The target is the polymerase beta nucleotidyltransferase domain-containing protein of Conservatibacter flavescens, and the binder is a nanobody. The surface it covers is mixed: a greasy patch of strand residues, with a proline and a glutamine at its rim, lies between a positively charged helix end, a lysine on a neighbouring strand, a loop carrying a glutamate, and the flexible start of the chain. Every structure and every gain or loss of binding described here is computed from models, not measured.

Target sequence: MMFGLTQRVIDKINTVFMAYPEVEKVIIYGSRAKGTFREGSDIDLAMIGEHLNENLRSRIYWQLDDLDTPYLFDLSLLSSITNEKLIADIKRDGQPFYIKNKENE

Starting nanobody sequence: QVQLQESGGGLVQAGGSLRLSCAASAALDDNYLVGWYRQAPGKERAAAAAAISRGSSSAADSVKGRFTISRDNAKNTVYLQMNSLKPEDTAVYYCAALGLDPDLPDYWGQGTQVTVSS

Modelled complex:
Amino acid sequence: MMFGLTQRVIDKINTVFMAYPEVEKVIIYGSRAKGTFREGSDIDLAMIGEHLNENLRSRIYWQLDDLDTPYLFDLSLLSSITNEKLIADIKRDGQPFYIKNKENE
Amino acid sequence: QVQLQESGGGLVQAGGSLRLSCAASAALDDNYLVGWYRQAPGKERAAAAAAISRGSSSAADSVKGRFTISRDNAKNTVYLQMNSLKPEDTAVYYCAALGLDPDLPDYWGQGTQVTVSS
């Protein structure tokens, strides 16, 4: 269990990201990254990828929302966040949640 | 072009301690998440980006209160102090600096084996 989530839930979420090669990394932040979460806390995710855009973010969000989990998602493009306090929080508390597999060997 | 060099891995008995070191060849700014990751036997590294980079307060339940991360900025080094080691902690441990901008390269160390015997 990581971030207060079972491996089964984590695997479901990452299966969605794996379907989008544009998603290079996903950072979890907020209470689940800090360890201050409660049972019903949102899953706050910021995506990183050169070719990501709002249309992709929206499609990915609805696939996450359609998962059979009790959780609410807050999904953003990291490059689109302009709130300096939020950016600083992500840099301070953020942790990698998903890293695209780039096996080169 | 930053190189990451891990050290401190090895064989240790259950209940023992290890301190892993990750030395970076140059200073890394706050556009990088620098931390420790592990890959258990039979799992893929990229699919199992284990979050031990923050120590026990935000880490997986399996490492809570046992693993502590610290930094020495003067030496460009990040440490992982591992206490009360258990056989299930057996894994390859990687130091990584992950770029928060798609234009930034990611840097990975070669990995260091930690084996905990019963």

Numbering is sequential along each chain, not an antibody scheme. In the starting model, three binder loops share the work. In CDR1, Asp30 forms a salt bridge with target Lys91, Asn31 hydrogen-bonds to the same lysine, and Leu33 packs on target Ile27 and Gln95. In CDR2, Ser58 bonds to target Gln95 and the backbone of Ala33. In CDR3, Leu98 and Leu100 cover target Ile27, Leu78, Pro96 and Ile99, Pro102 rests on target Ile48, Gly49 and Glu50, and Asp106 pairs with target Lys25.

The first trial makes D30L and L33H in CDR1 and R54T in CDR2. This variant's predicted binding to the target is much weaker than that of the starting design, which remains the running best. Leu30 hardly meets target Lys91, where Asp30 had a salt bridge. His33 bonds to target Gln95 and reaches Pro96 but leaves Ile27, and Thr54 finds no steady partner. Losing the negative charge opposite Lys91 probably contributes, though the three edits cannot be separated.

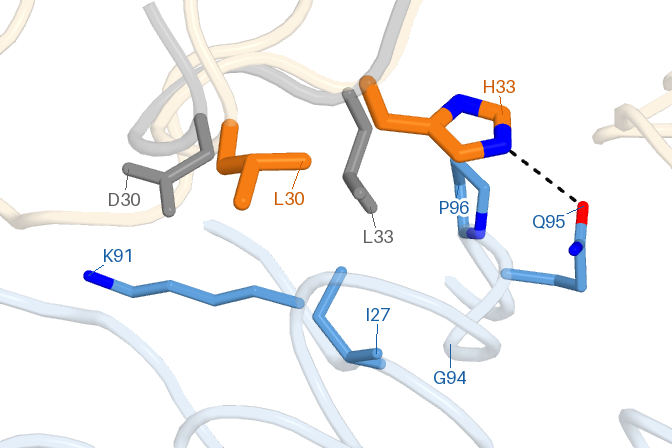
D30L and L33H near target Ile27, Lys91, Gly94, Gln95 and Pro96, with the old side chains in gray, the new ones in orange and the target's residues in blue. Here and below, any dashes link polar atoms that lie close in one sampled model; the text counts only contacts that most of the models share.

The next trial pairs S57R in CDR2 with G99D in CDR3. Once both are made, the predicted interaction with the target is severely undermined, and the running best stays as it was. Ser57 had no steady contact to lose, while the backbone of Gly99 hydrogen-bonds to target Lys25. The model does not settle on a reliable placement for the variant, so its contacts cannot explain the result.

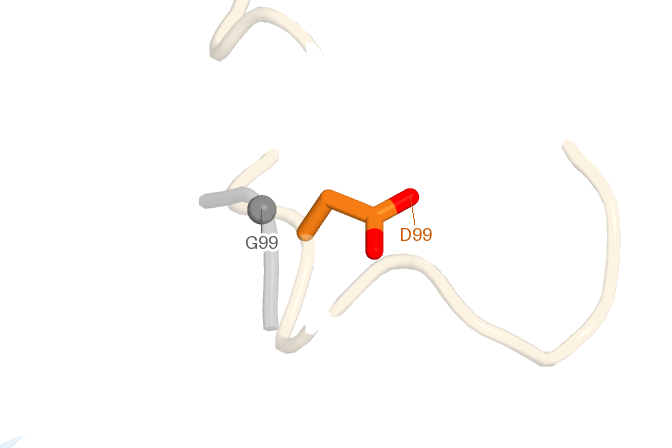
G99D in CDR3, with no target residue close enough to be drawn.

Two CDR3 edits follow, G99S and D103T. Together they are predicted to make the binder stickier toward the target, and the pair is carried forward. Ser99 keeps the backbone hydrogen bond to target Lys25. Asp103 sat close to target Glu50, negative beside negative; Thr103 is neutral and only grazes it. Relief of that repulsion is a plausible reason. Elsewhere, Ser53 gains a hydrogen bond to target Gln95 and Leu100 reaches Ile48.

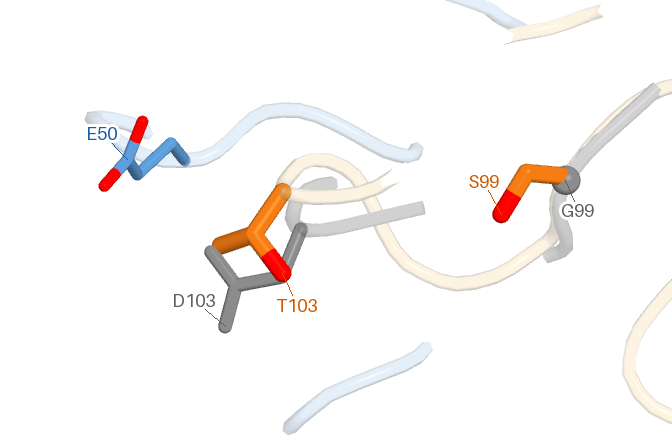
G99S and D103T, with target Glu50.

The fourth trial changes neighbours in CDR2, S53G and R54F. The variant's computed binding is stronger than that of the running best, and it takes over that place. Gly53 gives up the hydrogen bond to target Gln95. Arg54 had packed on target Arg92; Phe54 lies instead on Pro96, and its backbone bonds to Gln95. The binder also shifts as a whole. A broad aromatic ring suits a proline surface, which may help, but the share due to each edit is unknown.

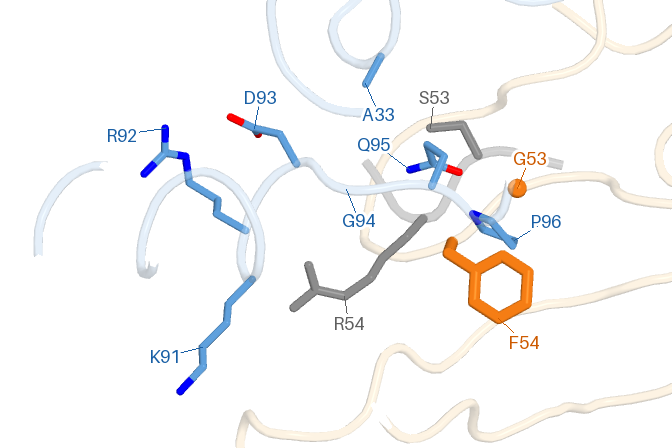
S53G and R54F, with target Ala33, Lys91, Arg92, Asp93, Gly94, Gln95 and Pro96.

A51Y and F54R, again in CDR2, come next. With these edits the interaction with the target is expected to be weakened, so Ala51 and Phe54 are retained. Ala51 had little more than a brush with target Met2, whereas Tyr51 packs on Gln95 and Pro96. Arg54, however, gives up Phe54's contacts with those two residues and makes only faint contact with Lys91 and Arg92. In this shifted pose, what the tyrosine gains may not repay what position 54 loses.

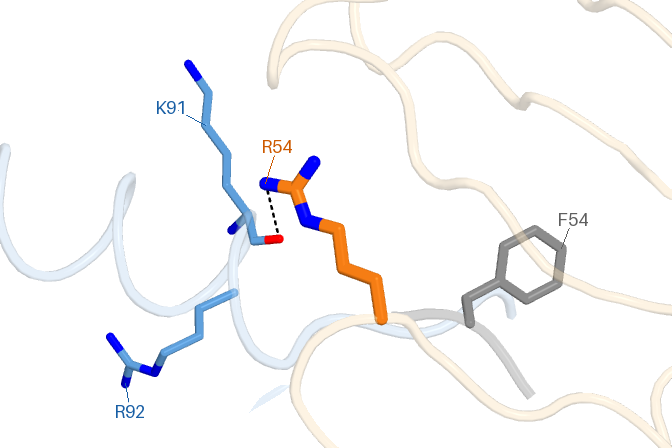
F54R beside target Lys91 and Arg92, with the old binder laid onto the new pose.

The trial after that combines A59K, at the end of CDR2, with P102T in CDR3. The pair is predicted to leave the binder much less sticky toward the target, and neither edit is kept. Ala59 packs on target Phe3; Lys59 turns to Lys34 instead, and like charges make that a poor exchange, which may be part of the cost. Thr102 still touches Ile48, Gly49 and Glu50 and adds Glu24. The pose moves, and Asp30 loses its salt bridge with target Lys91.

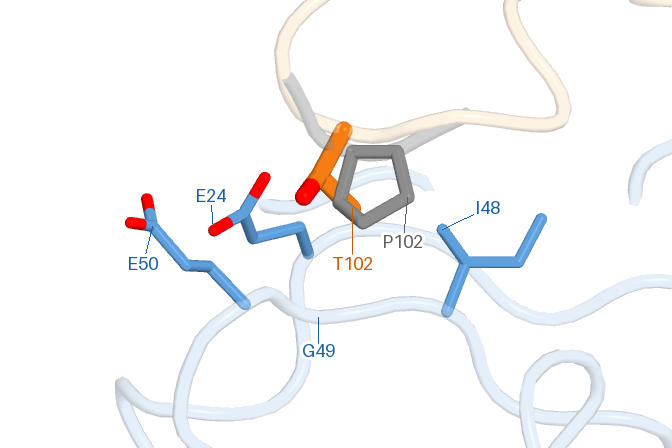
P102T, with target Glu24, Ile48, Gly49 and Glu50.

L33N in CDR1 is now tried with F54L in CDR2. The variant's modelled binding falls far below that of the running best, which is unchanged. Leu33 packs on target Ile27 and Lys91; the side chain of Asn33 bonds to the backbone of Gly94 and rests on Pro96. Leu54 keeps only a light touch on Gln95, without Phe54's backbone bond or its packing on Pro96. A polar side chain cannot replace leucine's greasy contact with Ile27, a likely part of the loss.

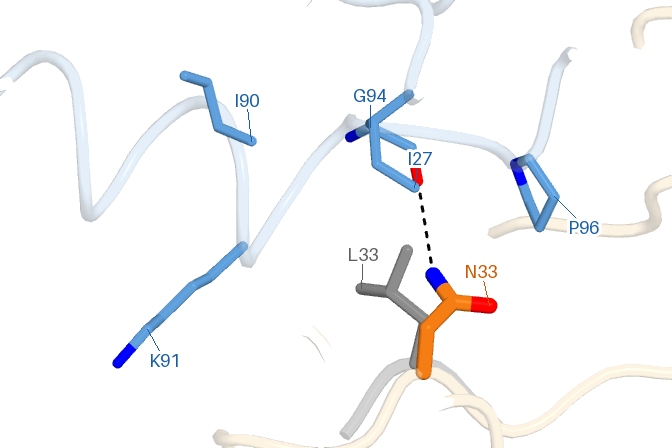
L33N, with target Ile27, Ile90, Lys91, Gly94 and Pro96.

The eighth trial makes A50D and A51Y, side by side in CDR2. Once they are in place, the predicted interaction with the target is weaker, and the running best holds. Residue 50 has no steady target contact as either alanine or aspartate. Tyr51 packs on target Met2 and Pro96, more than Ala51 managed. Meanwhile Leu33 lets go of Ile27 and Lys91. That lost packing may outweigh the tyrosine's gain.

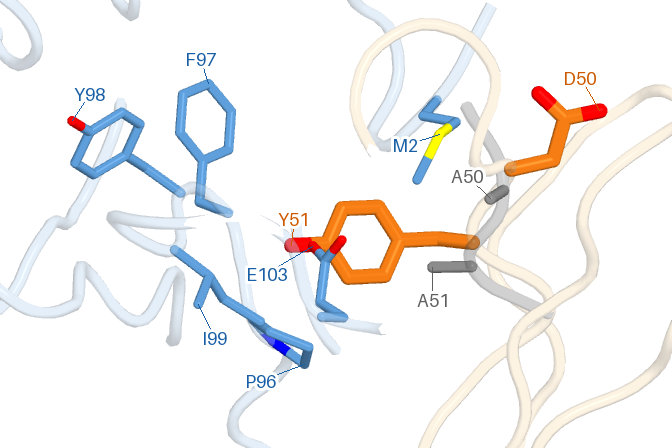
A50D and A51Y, with target Met2, Pro96, Phe97, Tyr98, Ile99 and Glu103.

Next come L33W in CDR1 and L100V in CDR3. This binder is computed to be far less sticky toward the target, and both leucines stay. Trp33 keeps its packing on target Ile27, and its side chain bonds to the backbone of Lys91. Val100, shorter than leucine, packs on Ile48 but no longer on Ile27 or Leu78. The pose shifts too, costing Phe54's backbone bond to Gln95 and Ala59's contact with Phe3. Poorer filling of the greasy patch is a possible reason.

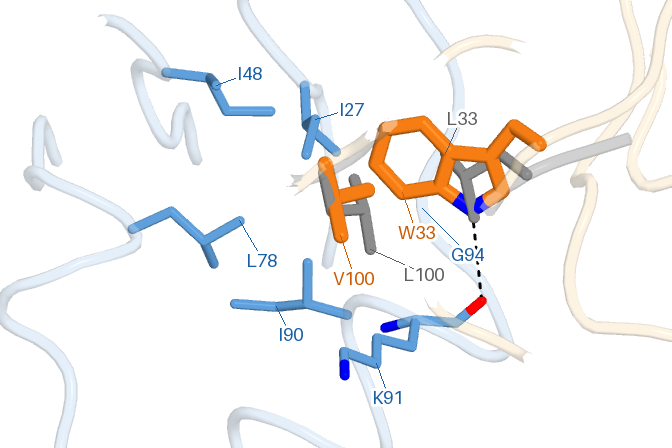
L33W and L100V, with target Ile27, Ile48, Leu78, Ile90, Lys91 and Gly94.

The tenth trial makes two CDR3 edits, L100D and D106P. The variant's predicted binding is much weaker than the running best's, and the edits are dropped. Leu100 packs on target Ile27 and Leu78, and Asp106 holds a salt bridge with Lys25. The variant has no dependable modelled position, so its new contacts cannot be read. Still, one edit puts a charge where a greasy side chain had been, and the other removes a charge that had a partner; either could hurt.

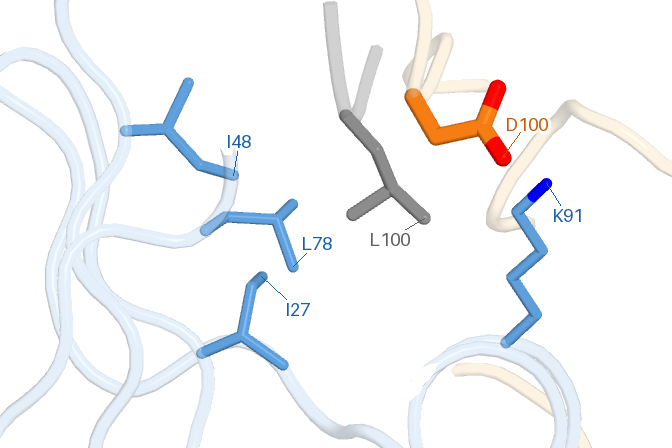
L100D laid onto the earlier design's pose, with target Ile27, Ile48, Leu78 and Lys91.

N31D in CDR1 and S99D in CDR3 are then made together. They are predicted to undermine the interaction with the target badly, and the running best stands. On paper the contacts look favourable: Asp31 replaces a hydrogen bond to target Lys91 with a salt bridge, and Asp99 keeps the backbone bond to Lys25. The contacts therefore do not explain the result, and they caution against counting charge pairs alone.

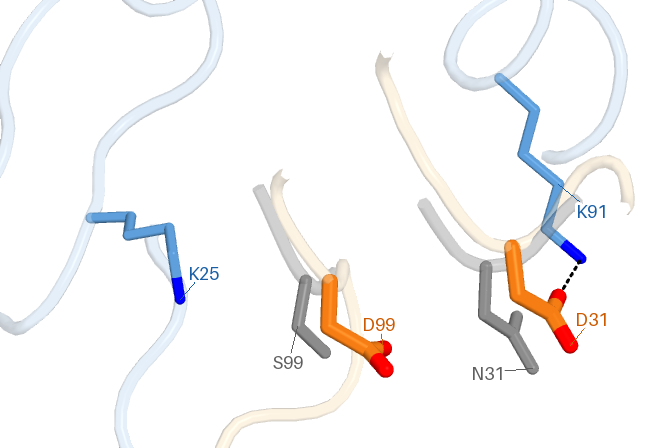
N31D and S99D, with target Lys25 and Lys91.

The following trial joins F54R in CDR2 to S99D in CDR3. The binder is predicted to be less sticky toward the target, so Phe54 and Ser99 remain. Arg54 looks well placed: its side chain bonds to the backbone of target Lys91, Arg92 and Gly94, and its own backbone keeps the bond to Gln95. Asp99 again holds the backbone bond to Lys25. Against this, Phe54's packing on Pro96 goes, and Leu100 leaves Ile27. That lost greasy contact may matter, but the edits are not separated.

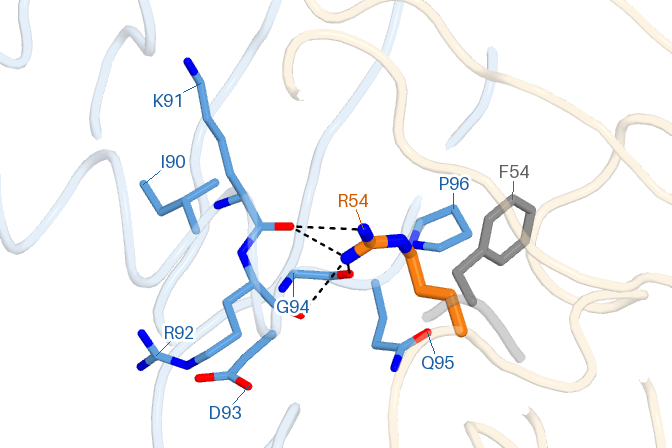
F54R, with target Ile90, Lys91, Arg92, Asp93, Gly94, Gln95 and Pro96.

F54G in CDR2 and P102D in CDR3 make up the thirteenth trial. Its expected binding is much weaker than that of the running best, which carries on. Gly54 has no side chain to offer and no steady contact. Asp102 still packs on target Gly49 and Glu50 but loses Ile48, and it sets a negative charge beside Glu50, a likely source of repulsion. In the shifted pose Ser58 bonds to Gln95, while Leu33 leaves Lys91 and Ala59 leaves Phe3.

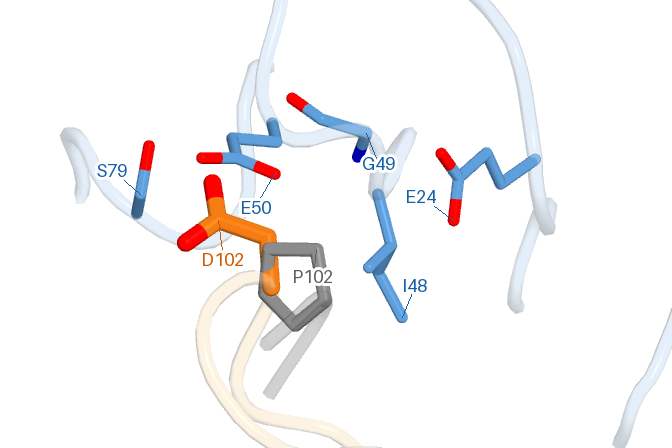
P102D, with target Glu24, Ile48, Gly49, Glu50 and Ser79.

Three CDR2 edits come next: A50D, A51Y and F54R. With all three, the interaction with the target is predicted to be strengthened, and this design becomes the running best. Tyr51 packs on target Met2, Gln95 and Pro96 and hydrogen-bonds to Gln95. Arg54's side chain bonds to the backbone of Lys91, Arg92 and Gly94 and packs on Gln95. Asp50 touches nothing steadily. Yet A51Y with F54R, and A50D with A51Y, were each predicted to be worse on this same background, so the benefit appears to need the combination. Why Asp50 matters, the contacts do not show.

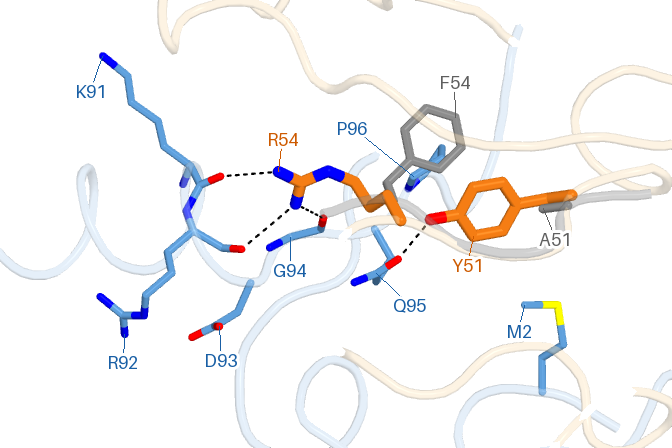
A51Y and F54R, with target Met2, Lys91, Arg92, Asp93, Gly94, Gln95 and Pro96.

D30V, R54M and P102A now touch all three loops. The resulting binder is predicted to be far less sticky toward the target, and none of the edits is adopted. They replace Asp30, with its salt bridge to target Lys91; Arg54, with its bonds to the helix-end backbone; and Pro102, on Ile48, Gly49 and Glu50. The variant's placement is too uncertain to read contacts from. Valine and methionine cannot supply the charge or polar bonds they displace, which may be part of the reason.

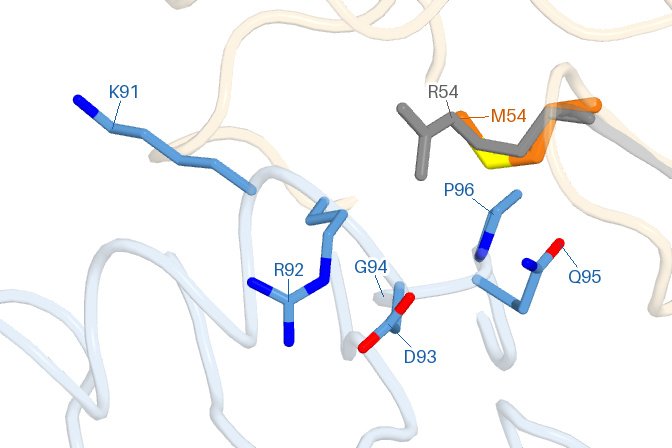
R54M laid onto the earlier design's pose, with target Lys91, Arg92, Asp93, Gly94, Gln95 and Pro96.

The next trial makes D30E in CDR1, Y51M in CDR2 and L98Y in CDR3. Its modelled binding is much weaker than that of the running best, which is kept. Glu30 preserves the salt bridge with target Lys91, and Tyr98 of the binder packs on the same Lys25, Pro96 and Ile99 as Leu98 did. Met51 touches Met2, Phe3 and Gln95 but loses Pro96 and the hydrogen bond to Gln95. Methionine cannot make that polar bond, a possible contributor to a drop whose size the contacts leave unexplained.

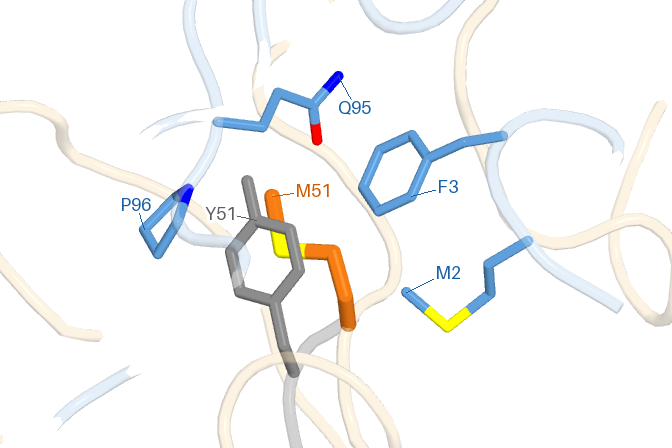
Y51M, with target Met2, Phe3, Gln95 and Pro96.

Y51R in CDR2 is then combined with L98Y in CDR3. Once these are made, the interaction is predicted to be greatly weakened, and the running best is unchanged. Arg51 packs on target Met2 and Pro96 but loses Gln95 altogether. The binder's Tyr98 adds contact with Ile27 and a side-chain bond to the backbone of the target's own Tyr98. Binder Ala48, however, no longer packs on that target tyrosine. Losing Tyr51's bond to Gln95 may count, but the new contacts make the result hard to explain fully.

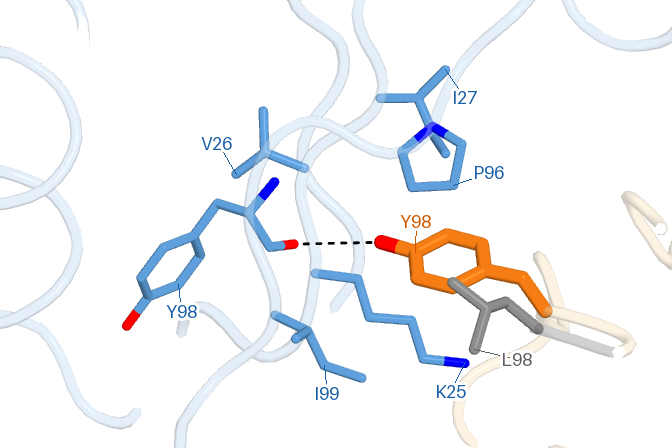
L98Y, with target Lys25, Val26, Ile27, Pro96, Tyr98 and Ile99.

The overall best is therefore the design carrying A50D, A51Y, S53G, G99S and D103T relative to the start, with Arg54 restored. It is predicted to bind far better than the starting nanobody.

Final nanobody sequence: QVQLQESGGGLVQAGGSLRLSCAASAALDDNYLVGWYRQAPGKERAAAADYIGRGSSSAADSVKGRFTISRDNAKNTVYLQMNSLKPEDTAVYYCAALSLDPTLPDYWGQGTQVTVSS

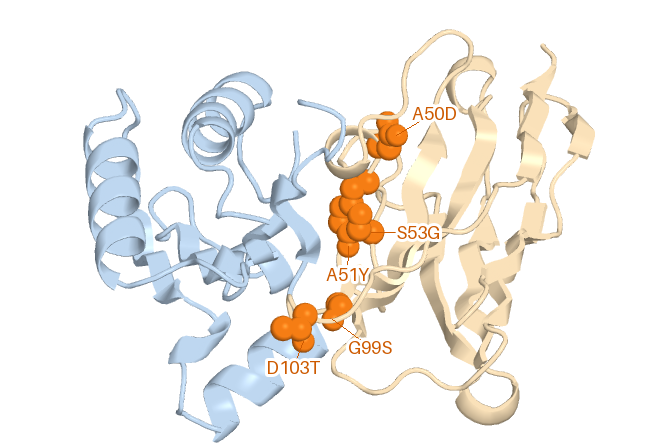
The whole final complex, with the target in pale blue, the binder in pale orange and the side chains that differ from the start as orange spheres.

What does this target want from a binder? The predictions favor leucine at 33 and 100, over target Ile27 and its neighbours: every replacement tried there fell in a much weaker variant, though always beside another edit. Leu98 deserves the same caution, since tyrosine kept its contacts without a predicted benefit. Negative charge belongs opposite the lysines, with Asp30 facing Lys91 and Asp106 facing Lys25, but more of it is not plainly better: variants with aspartate at 31 or 99 all fared worse. Near target Glu50, a neutral residue at 103 and the compact proline at 102 are the safer choices.

In CDR2, position 51 favors a tyrosine that can both pack on Pro96 and bond to Gln95, and position 54 favors an arginine that reaches the helix-end backbone. Both preferences depend on context, because they paid off only together with Asp50. Phenylalanine at 54 also served well in an earlier background, while the smaller or plainer side chains tried there did not. What to avoid, then, is polar or shortened side chains over the greasy patch, negative charge beside Glu50, and judging any edit by its contacts alone.